The target is a tetratricopeptide repeat protein from the spotted fever group, and the sequence used may be a single domain of it.

Target sequence: MRKLGKYQDAIKSYDLAIKYKSDYAESYLEKGIALISMGKEKAAKANFHLALKYKPDLIVEYEAIINALRKLGNNLMADEIAEKIKILKDNL

The starting design was an 82-residue minibinder: SPESEIELRARFLVQALKAVGEESGGGEIDPDSPGARFFKRRPLDILEAALERLEEQYEEEPSPVTEAAIKLAKRLIAEKKQ

Modelled complex:
């Protein structure tokens, strides 16, 4: 399976979004997630720190959305987002 | 591509709007809540893309959840244009 190419393509997309809007915290978060999947822990940590630099309350905001998704019964998406936040927290 | 990025972000935002809209019944949300701050930080073009998808869903299958999400999205877009 060519999952490495999938992550490289995702990183290219996030890099373009960052070039367009350098302070968009979500692009740094998603890039960090992709980098963890590629085993690039140091680079991922750098991106997670940038995400929190540009949006210090990012975790609290996303946790509110996760809680709302669970109340609606959309546990699949809530779990997906919660995993991203867990990866961020675990790799600071 | 930039269009793929907008679409991906809009798909997530559709679900977030449904979830928070359901909580509020499509009404006003506390502007100081983390959920309100989440939406305030969404780019206008992503919110507009999410609204378009919600309206398409409503046309295909009307539902109270989709209706509440549409009402919330319209309010958020109106606030950004002020």
């Amino acid at each position: 399976m060519r999952k490495l190419g999938k992550y490289q393509d995702a990183i290219k997309s996030y890099d373009l979004a960052i070039k367009y809007k350098s302070d968009y915290a979500e692009s740094y978060l998603e890039k960090g997630i992709a980098l963890i999947s590629m085993g690039k822990e140091k680079a991922a940590k750098a991106n997670f720190h940038l995400a929190l630099k540009y949006k210090p309350d990012l975790i609290v905001e996303y946790e509110a959305i996760i809680n709302a998704l669970r109340k609606l019964g959309n546990n699949l998406m809530a779990d997906e987002i919660a995993e991203k936040i867990k990866i961020l927290k675990d790799n600071l | 591509s930039p269009e793929s990025e907008i679409e991906l972000r809009a798909r997530f935002l559709v679900q977030a709007l449904k979830a928070v809209g359901e909580e509020s019944g499509g009404g006003e949300i506390d502007p100081d809540s983390p959920g309100a701050r989440f939406f305030k930080r969404r780019p206008l073009d992503i919110l507009e893309a999410a609204l378009e998808r919600l309206e398409e869903q409503y046309e295909e299958e009307p539902s109270p959840v989709t209706e509440a999400a549409i009402k919330l999205a319209k309010r958020l877009i109106a606030e950004k244009k002020q």

The site lay mostly on the target's helices. It combined a nonpolar stretch (Tyr62, Ile65, Ala68, Leu69, Leu72, Met77, Ile81) with charged residues alongside (Glu26, Lys55, Asp57, Glu61, Lys71). The binder faced it with its first two helices and the loop after them.

Structures and effects on binding were all computed with a model, and none was measured. Each step made one change to the baseline, the best design up to that point.

## Step 1: A19I

Ala19, in the binder's first helix, packed against the target's Ala68, Leu69 and Leu72. With isoleucine there, predicted binding was greatly reduced, and the complex could not be modelled reliably. The helices probably sat too close at this point to admit a branched side chain.

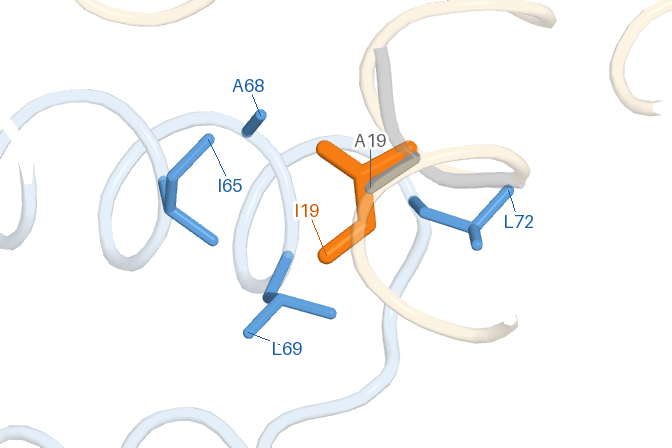
A19I laid onto the earlier pose near Ile65, Ala68, Leu69 and Leu72, with the old side chain gray, the new one orange and target residues blue. Only one of the repeated predictions is pictured each time, with dashes for its possible hydrogen bonds; only those that persist from model to model count as bonds in the text.

## Step 2: R37M

The binder's Arg37, in the second helix, formed salt bridges with the target's Asp57 and Glu61. Methionine reduced predicted binding and left the pose uncertain. It is long but uncharged, so the loss of pairing with those acids was the likely cost.

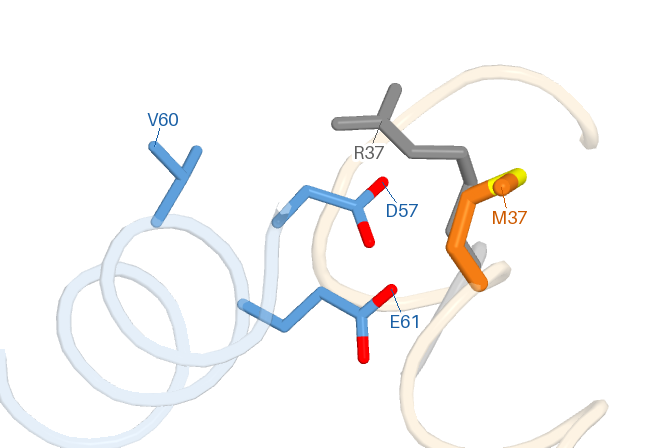
R37M with the target's Asp57, Val60 and Glu61.

## Step 3: G35A

Gly35, also in the binder's second helix, only grazed the target's Ala64 and Ile65. Predicted binding improved with alanine, and G35A entered the baseline. The contact stayed just as faint, so it did not explain the gain. Alanine favors helical structure more than glycine does and may have steadied this segment.

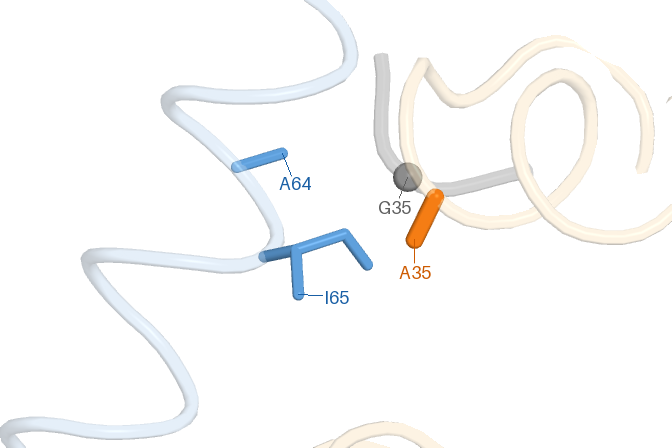
G35A with the target's Ala64 and Ile65.

## Step 4: F38L

The ring of the binder's Phe38 lay against the target's Tyr62 and Ile65. Leucine brought a large reduction in predicted binding, with no dependable pose. Although still hydrophobic, it probably could not cover the same surface as a broad aromatic ring.

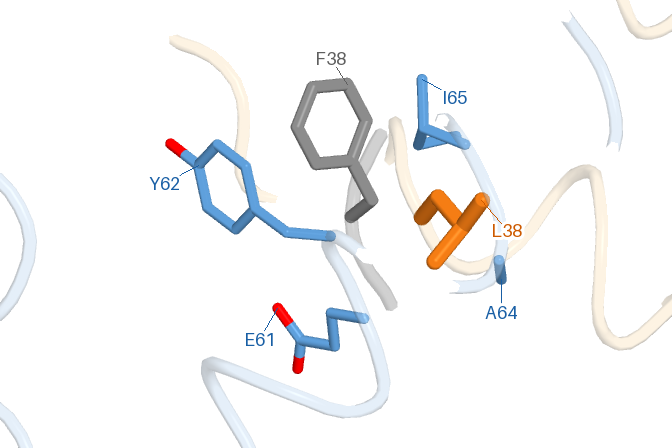
F38L laid onto the earlier pose near the target's Glu61, Tyr62, Ala64 and Ile65.

## Step 5: R41L

Arg41, in the binder's second helix, rested on the target's Lys55, which put like charges close together. When it became leucine, predicted binding was reduced. Leu41 still touched Lys55 and removed the repulsion, but arginine may have offered more through its attraction to the target's nearby Glu26 and Glu61.

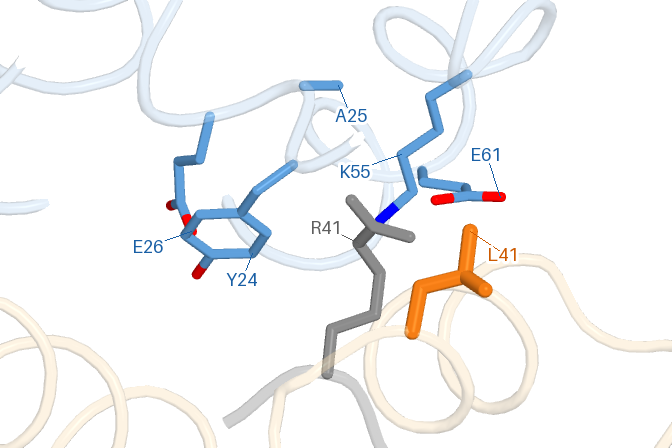
R41L with the target's Tyr24, Glu26, Lys55 and Glu61.

## Step 6: E23F

Glu23, in the binder's first helix, touched the target's Ala68 and made a salt bridge with Lys71. Phenylalanine sharply reduced predicted binding, and no trustworthy pose emerged. The charge pair was gone, and a rigid ring may have fitted poorly in its place.

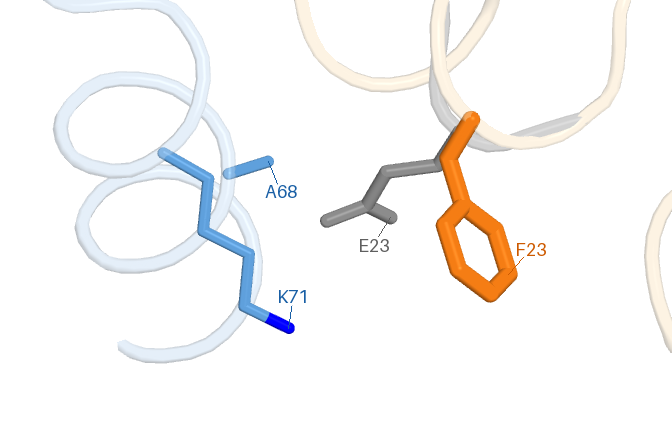
E23F laid onto the earlier pose near the target's Ala68 and Lys71.

## Step 7: E23Y

The same Glu23, still beside the target's Ala68 and paired with Lys71, was changed to tyrosine. Predicted binding was again greatly reduced and the placement doubtful. Adding a hydroxyl offered no rescue, which suggested that the bulk or shape of the ring was the shared problem.

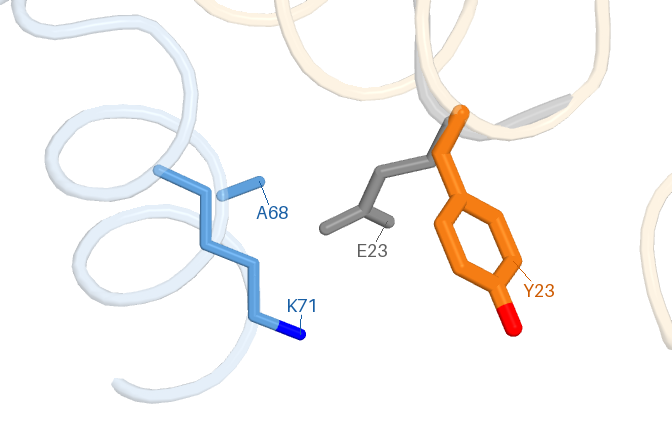
E23Y laid onto the earlier pose near the target's Ala68 and Lys71.

## Step 8: A19E

Glutamate replaced the binder's Ala19 where it met the target's Ala68, Leu69 and Leu72. The reduction in predicted binding was large, and the model could not settle on a complex. Glutamate probably crowded the spot as isoleucine had, while also pushing a charge against nonpolar residues.

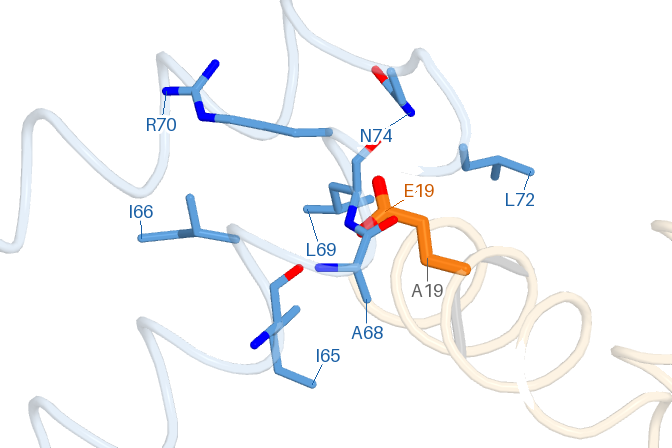
A19E laid onto the earlier pose near the target's Ile65, Ala68, Leu69 and Leu72.

## Step 9: A19G

Glycine removed the methyl group with which the binder's Ala19 touched the target's Ala68, Leu69 and Leu72. This improved predicted binding, and A19G joined G35A in the baseline.

Gly19 only brushed Ala68 and Leu72, but its neighbors shifted. The binder's Lys18 now packed on Leu72 as Glu22 eased away from it, and Glu23 settled against Lys71. All the variants at position 19 were consistent with a shortage of room, in which losing the side chain let the helix seat better.

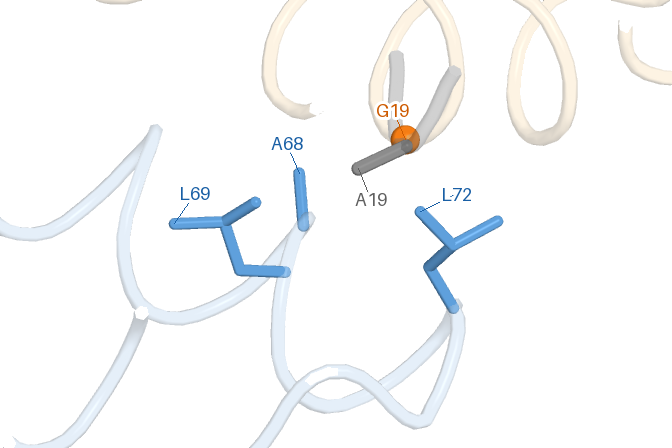
A19G with the target's Ala68, Leu69 and Leu72.

## Step 10: E23L

The binder's Glu23, now packed against the target's Ala68 and Lys71 and still salt-bridged to the lysine, was changed to leucine. Predicted binding was improved, so E23L was carried forward.

Leu23 gave up the salt bridge but kept the packing and extended it to Asn67. The binder's Phe12 traded the target's Met77 for Leu69, Gln15 reached Leu72, and Arg37 came near the like charge of Lys55. Leucine probably suited Ala68 and the hydrocarbon stem of Lys71 without the bulk of a ring, although the aromatic changes had been tested before A19G.

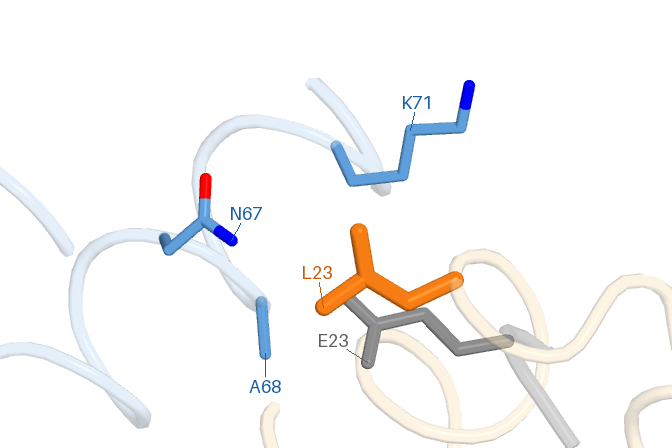
E23L with the target's Asn67, Ala68 and Lys71.

## Step 11: P43R

Pro43, in the loop after the binder's second helix, made only glancing contact with the target's Tyr24. Arginine reduced predicted binding substantially. Arg43 found no lasting partner, Arg41 lost a salt bridge it had by then formed with the target's Glu26, and Leu23 left Asn67. Proline's rigidity may have held the loop and its neighbors in position.

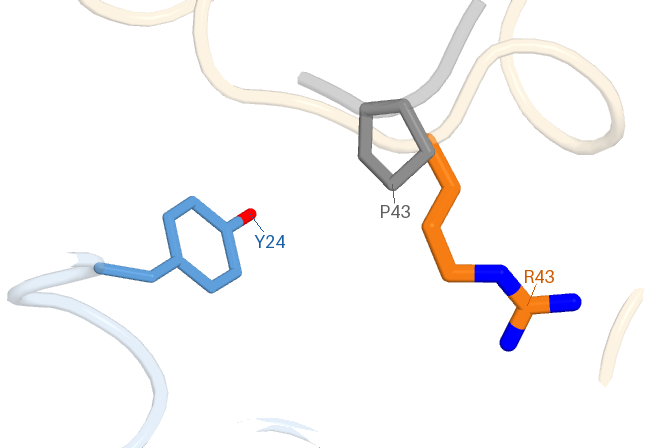
P43R with the target's Tyr24.

## Step 12: L23Q

Glutamine was tried in place of the binder's Leu23, which lay on the target's Asn67, Ala68 and Lys71. Predicted binding was reduced, and leucine stayed.

Gln23 kept Ala68 and Lys71 but lost Asn67. The binder's Phe12 moved from Leu69 back to Met77, Phe39 came off Ile65, and Arg41 lost a backbone hydrogen bond with Tyr24. As the two side chains are similar in size, leucine's nonpolar surface seemed to be its advantage.

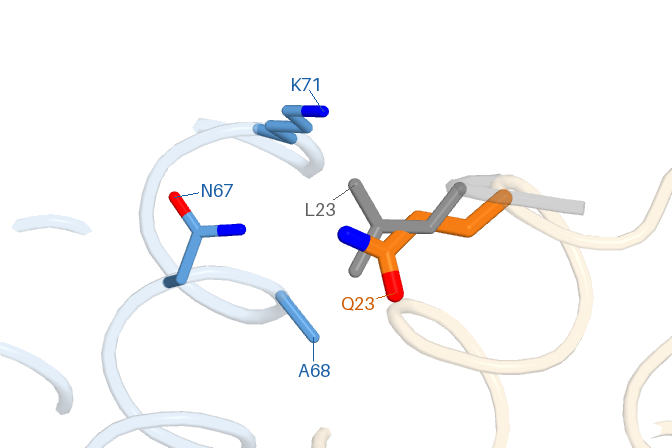
L23Q with the target's Asn67, Ala68 and Lys71.

## Step 13: V20F

Val20, in the binder's first helix, just reached the target's Ala68. Predicted binding was far lower with phenylalanine, and the pose was unreliable. The light contact apparently did not mean there was space for a ring.

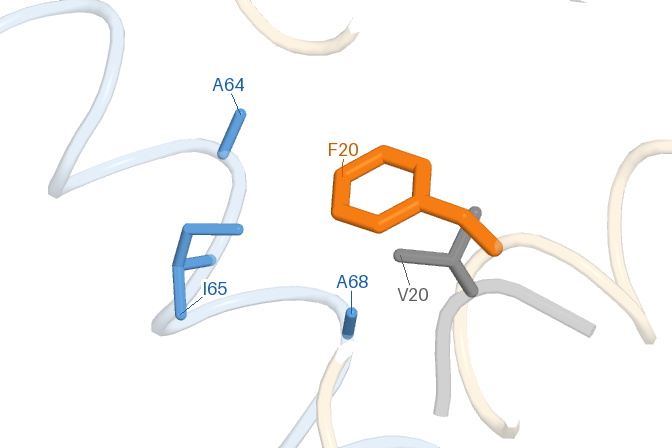
V20F with the target's Ala64, Ile65 and Ala68.

## Step 14: A35S

The binder's Ala35, at the fringe of the target's Ala64 and Ile65, became serine. A large reduction in predicted binding followed, along with an uncertain pose. Such faint contacts did not account for it. Like glycine, serine favors helices less than alanine, and its hydroxyl may also have lacked a partner in these nonpolar surroundings.

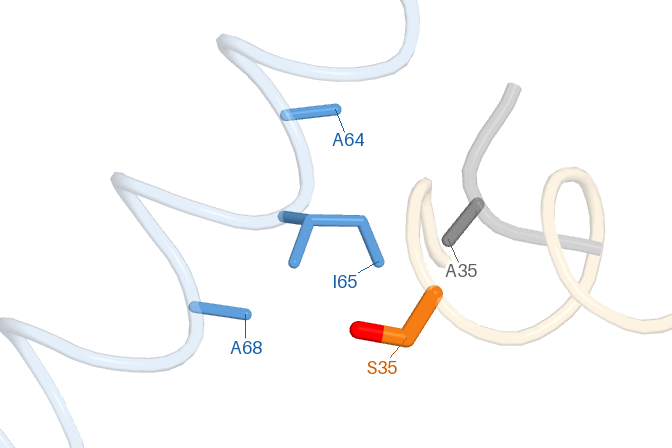
A35S with the target's Ala64, Ile65 and Ala68.

## Step 15: P34R

Pro34, early in the binder's second helix, packed on the target's Val60 and Glu61. With arginine, predicted binding was greatly reduced and no convincing complex was found. Any attraction to Glu61 was probably outweighed by the loss of proline's compact fit or its constraint on the backbone.

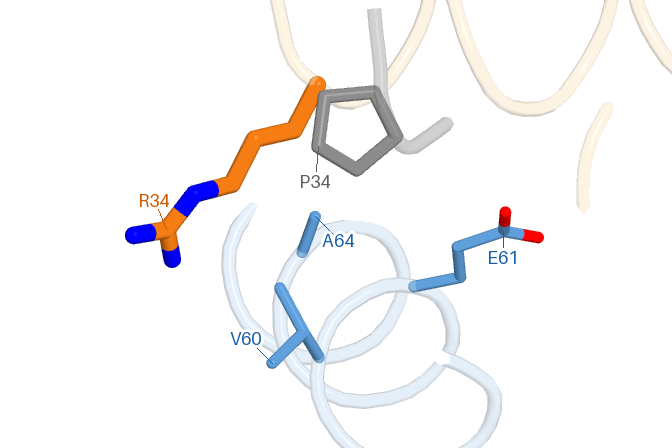
P34R with the target's Val60, Glu61 and Ala64.

## Step 16: P34M

Methionine was next substituted for Pro34, the binder residue resting on the target's Val60 and Glu61. It too reduced predicted binding steeply and left the placement in doubt. Since both charged and nonpolar long side chains fared badly, proline's shape or stiffness was the likelier requirement.

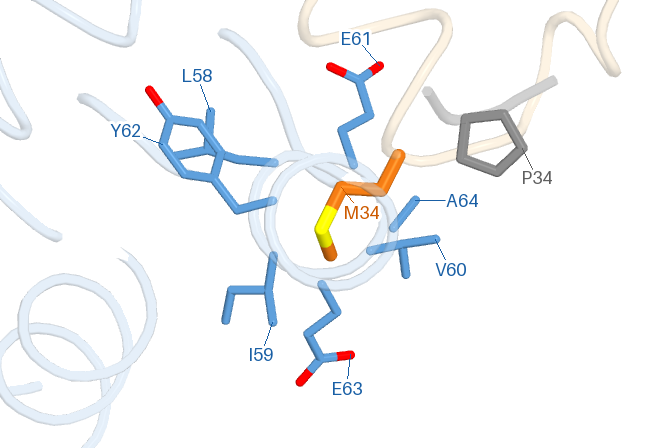
P34M laid onto the earlier pose near the target's Val60, Glu61, Tyr62 and Ala64.

## Step 17: E22L

Glu22, in the binder's first helix, skimmed the target's Lys71 and Leu72. Changing it to leucine greatly reduced predicted binding, and the model gave no secure pose. The contacts offered little explanation, though a negative charge near Lys71 may have helped even without a salt bridge.

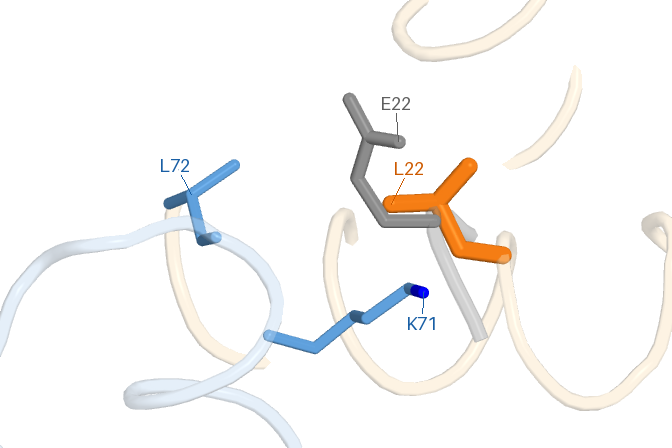
E22L laid onto the earlier pose near the target's Lys71 and Leu72.

## The final design

The best design was the baseline from step 10, carrying G35A, A19G and E23L. Its predicted binding was greatly improved over the start, and its interface was modelled with confidence.

Final sequence: SPESEIELRARFLVQALKGVGELSGGGEIDPDSPAARFFKRRPLDILEAALERLEEQYEEEPSPVTEAAIKLAKRLIAEKKQ

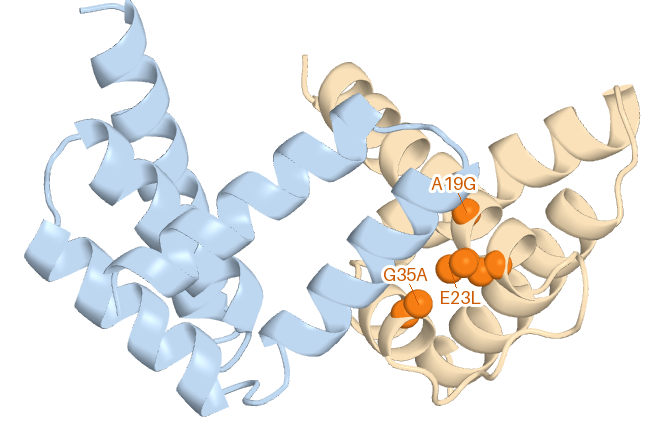
The final complex, with the target pale blue, the binder pale orange and the side chains that differ from the start as orange spheres.

## What the predictions favor

The predictions favored a close, largely nonpolar fit along the target's helices. Binder Phe38 covered Tyr62 and Ile65 and appeared to need its ring. Position 23 did best with a medium-sized aliphatic residue, leucine, against Asn67, Ala68 and Lys71. Other binder residues contributed contacts but were never varied: Phe12 on Leu69 and Ile81, Ala16 and Phe39 on Ile65, Lys18 on Leu72, and Gln15 on Leu72 and Met77 with a hydrogen bond to Asn74.

At the charged side of the site, the predictions favored arginine at binder positions 37 and 41, despite the target's nearby Lys55. In the final model, Arg37 paired with Asp57 and Glu61, Arg41 with Glu26 and Glu61, and the untested Arg42 with Glu26.

Small or rigid binder residues were preferred at several other points: glycine at 19, alanine at 35 and proline at 34 and 43. The changes to avoid, by these predictions, were added bulk at 19 or 20, aromatic rings at 23, serine at 35, long side chains in place of those prolines, and nonpolar replacements for Glu22, Arg37 or Arg41. Residues with little direct contact could still matter greatly to the modelled complex.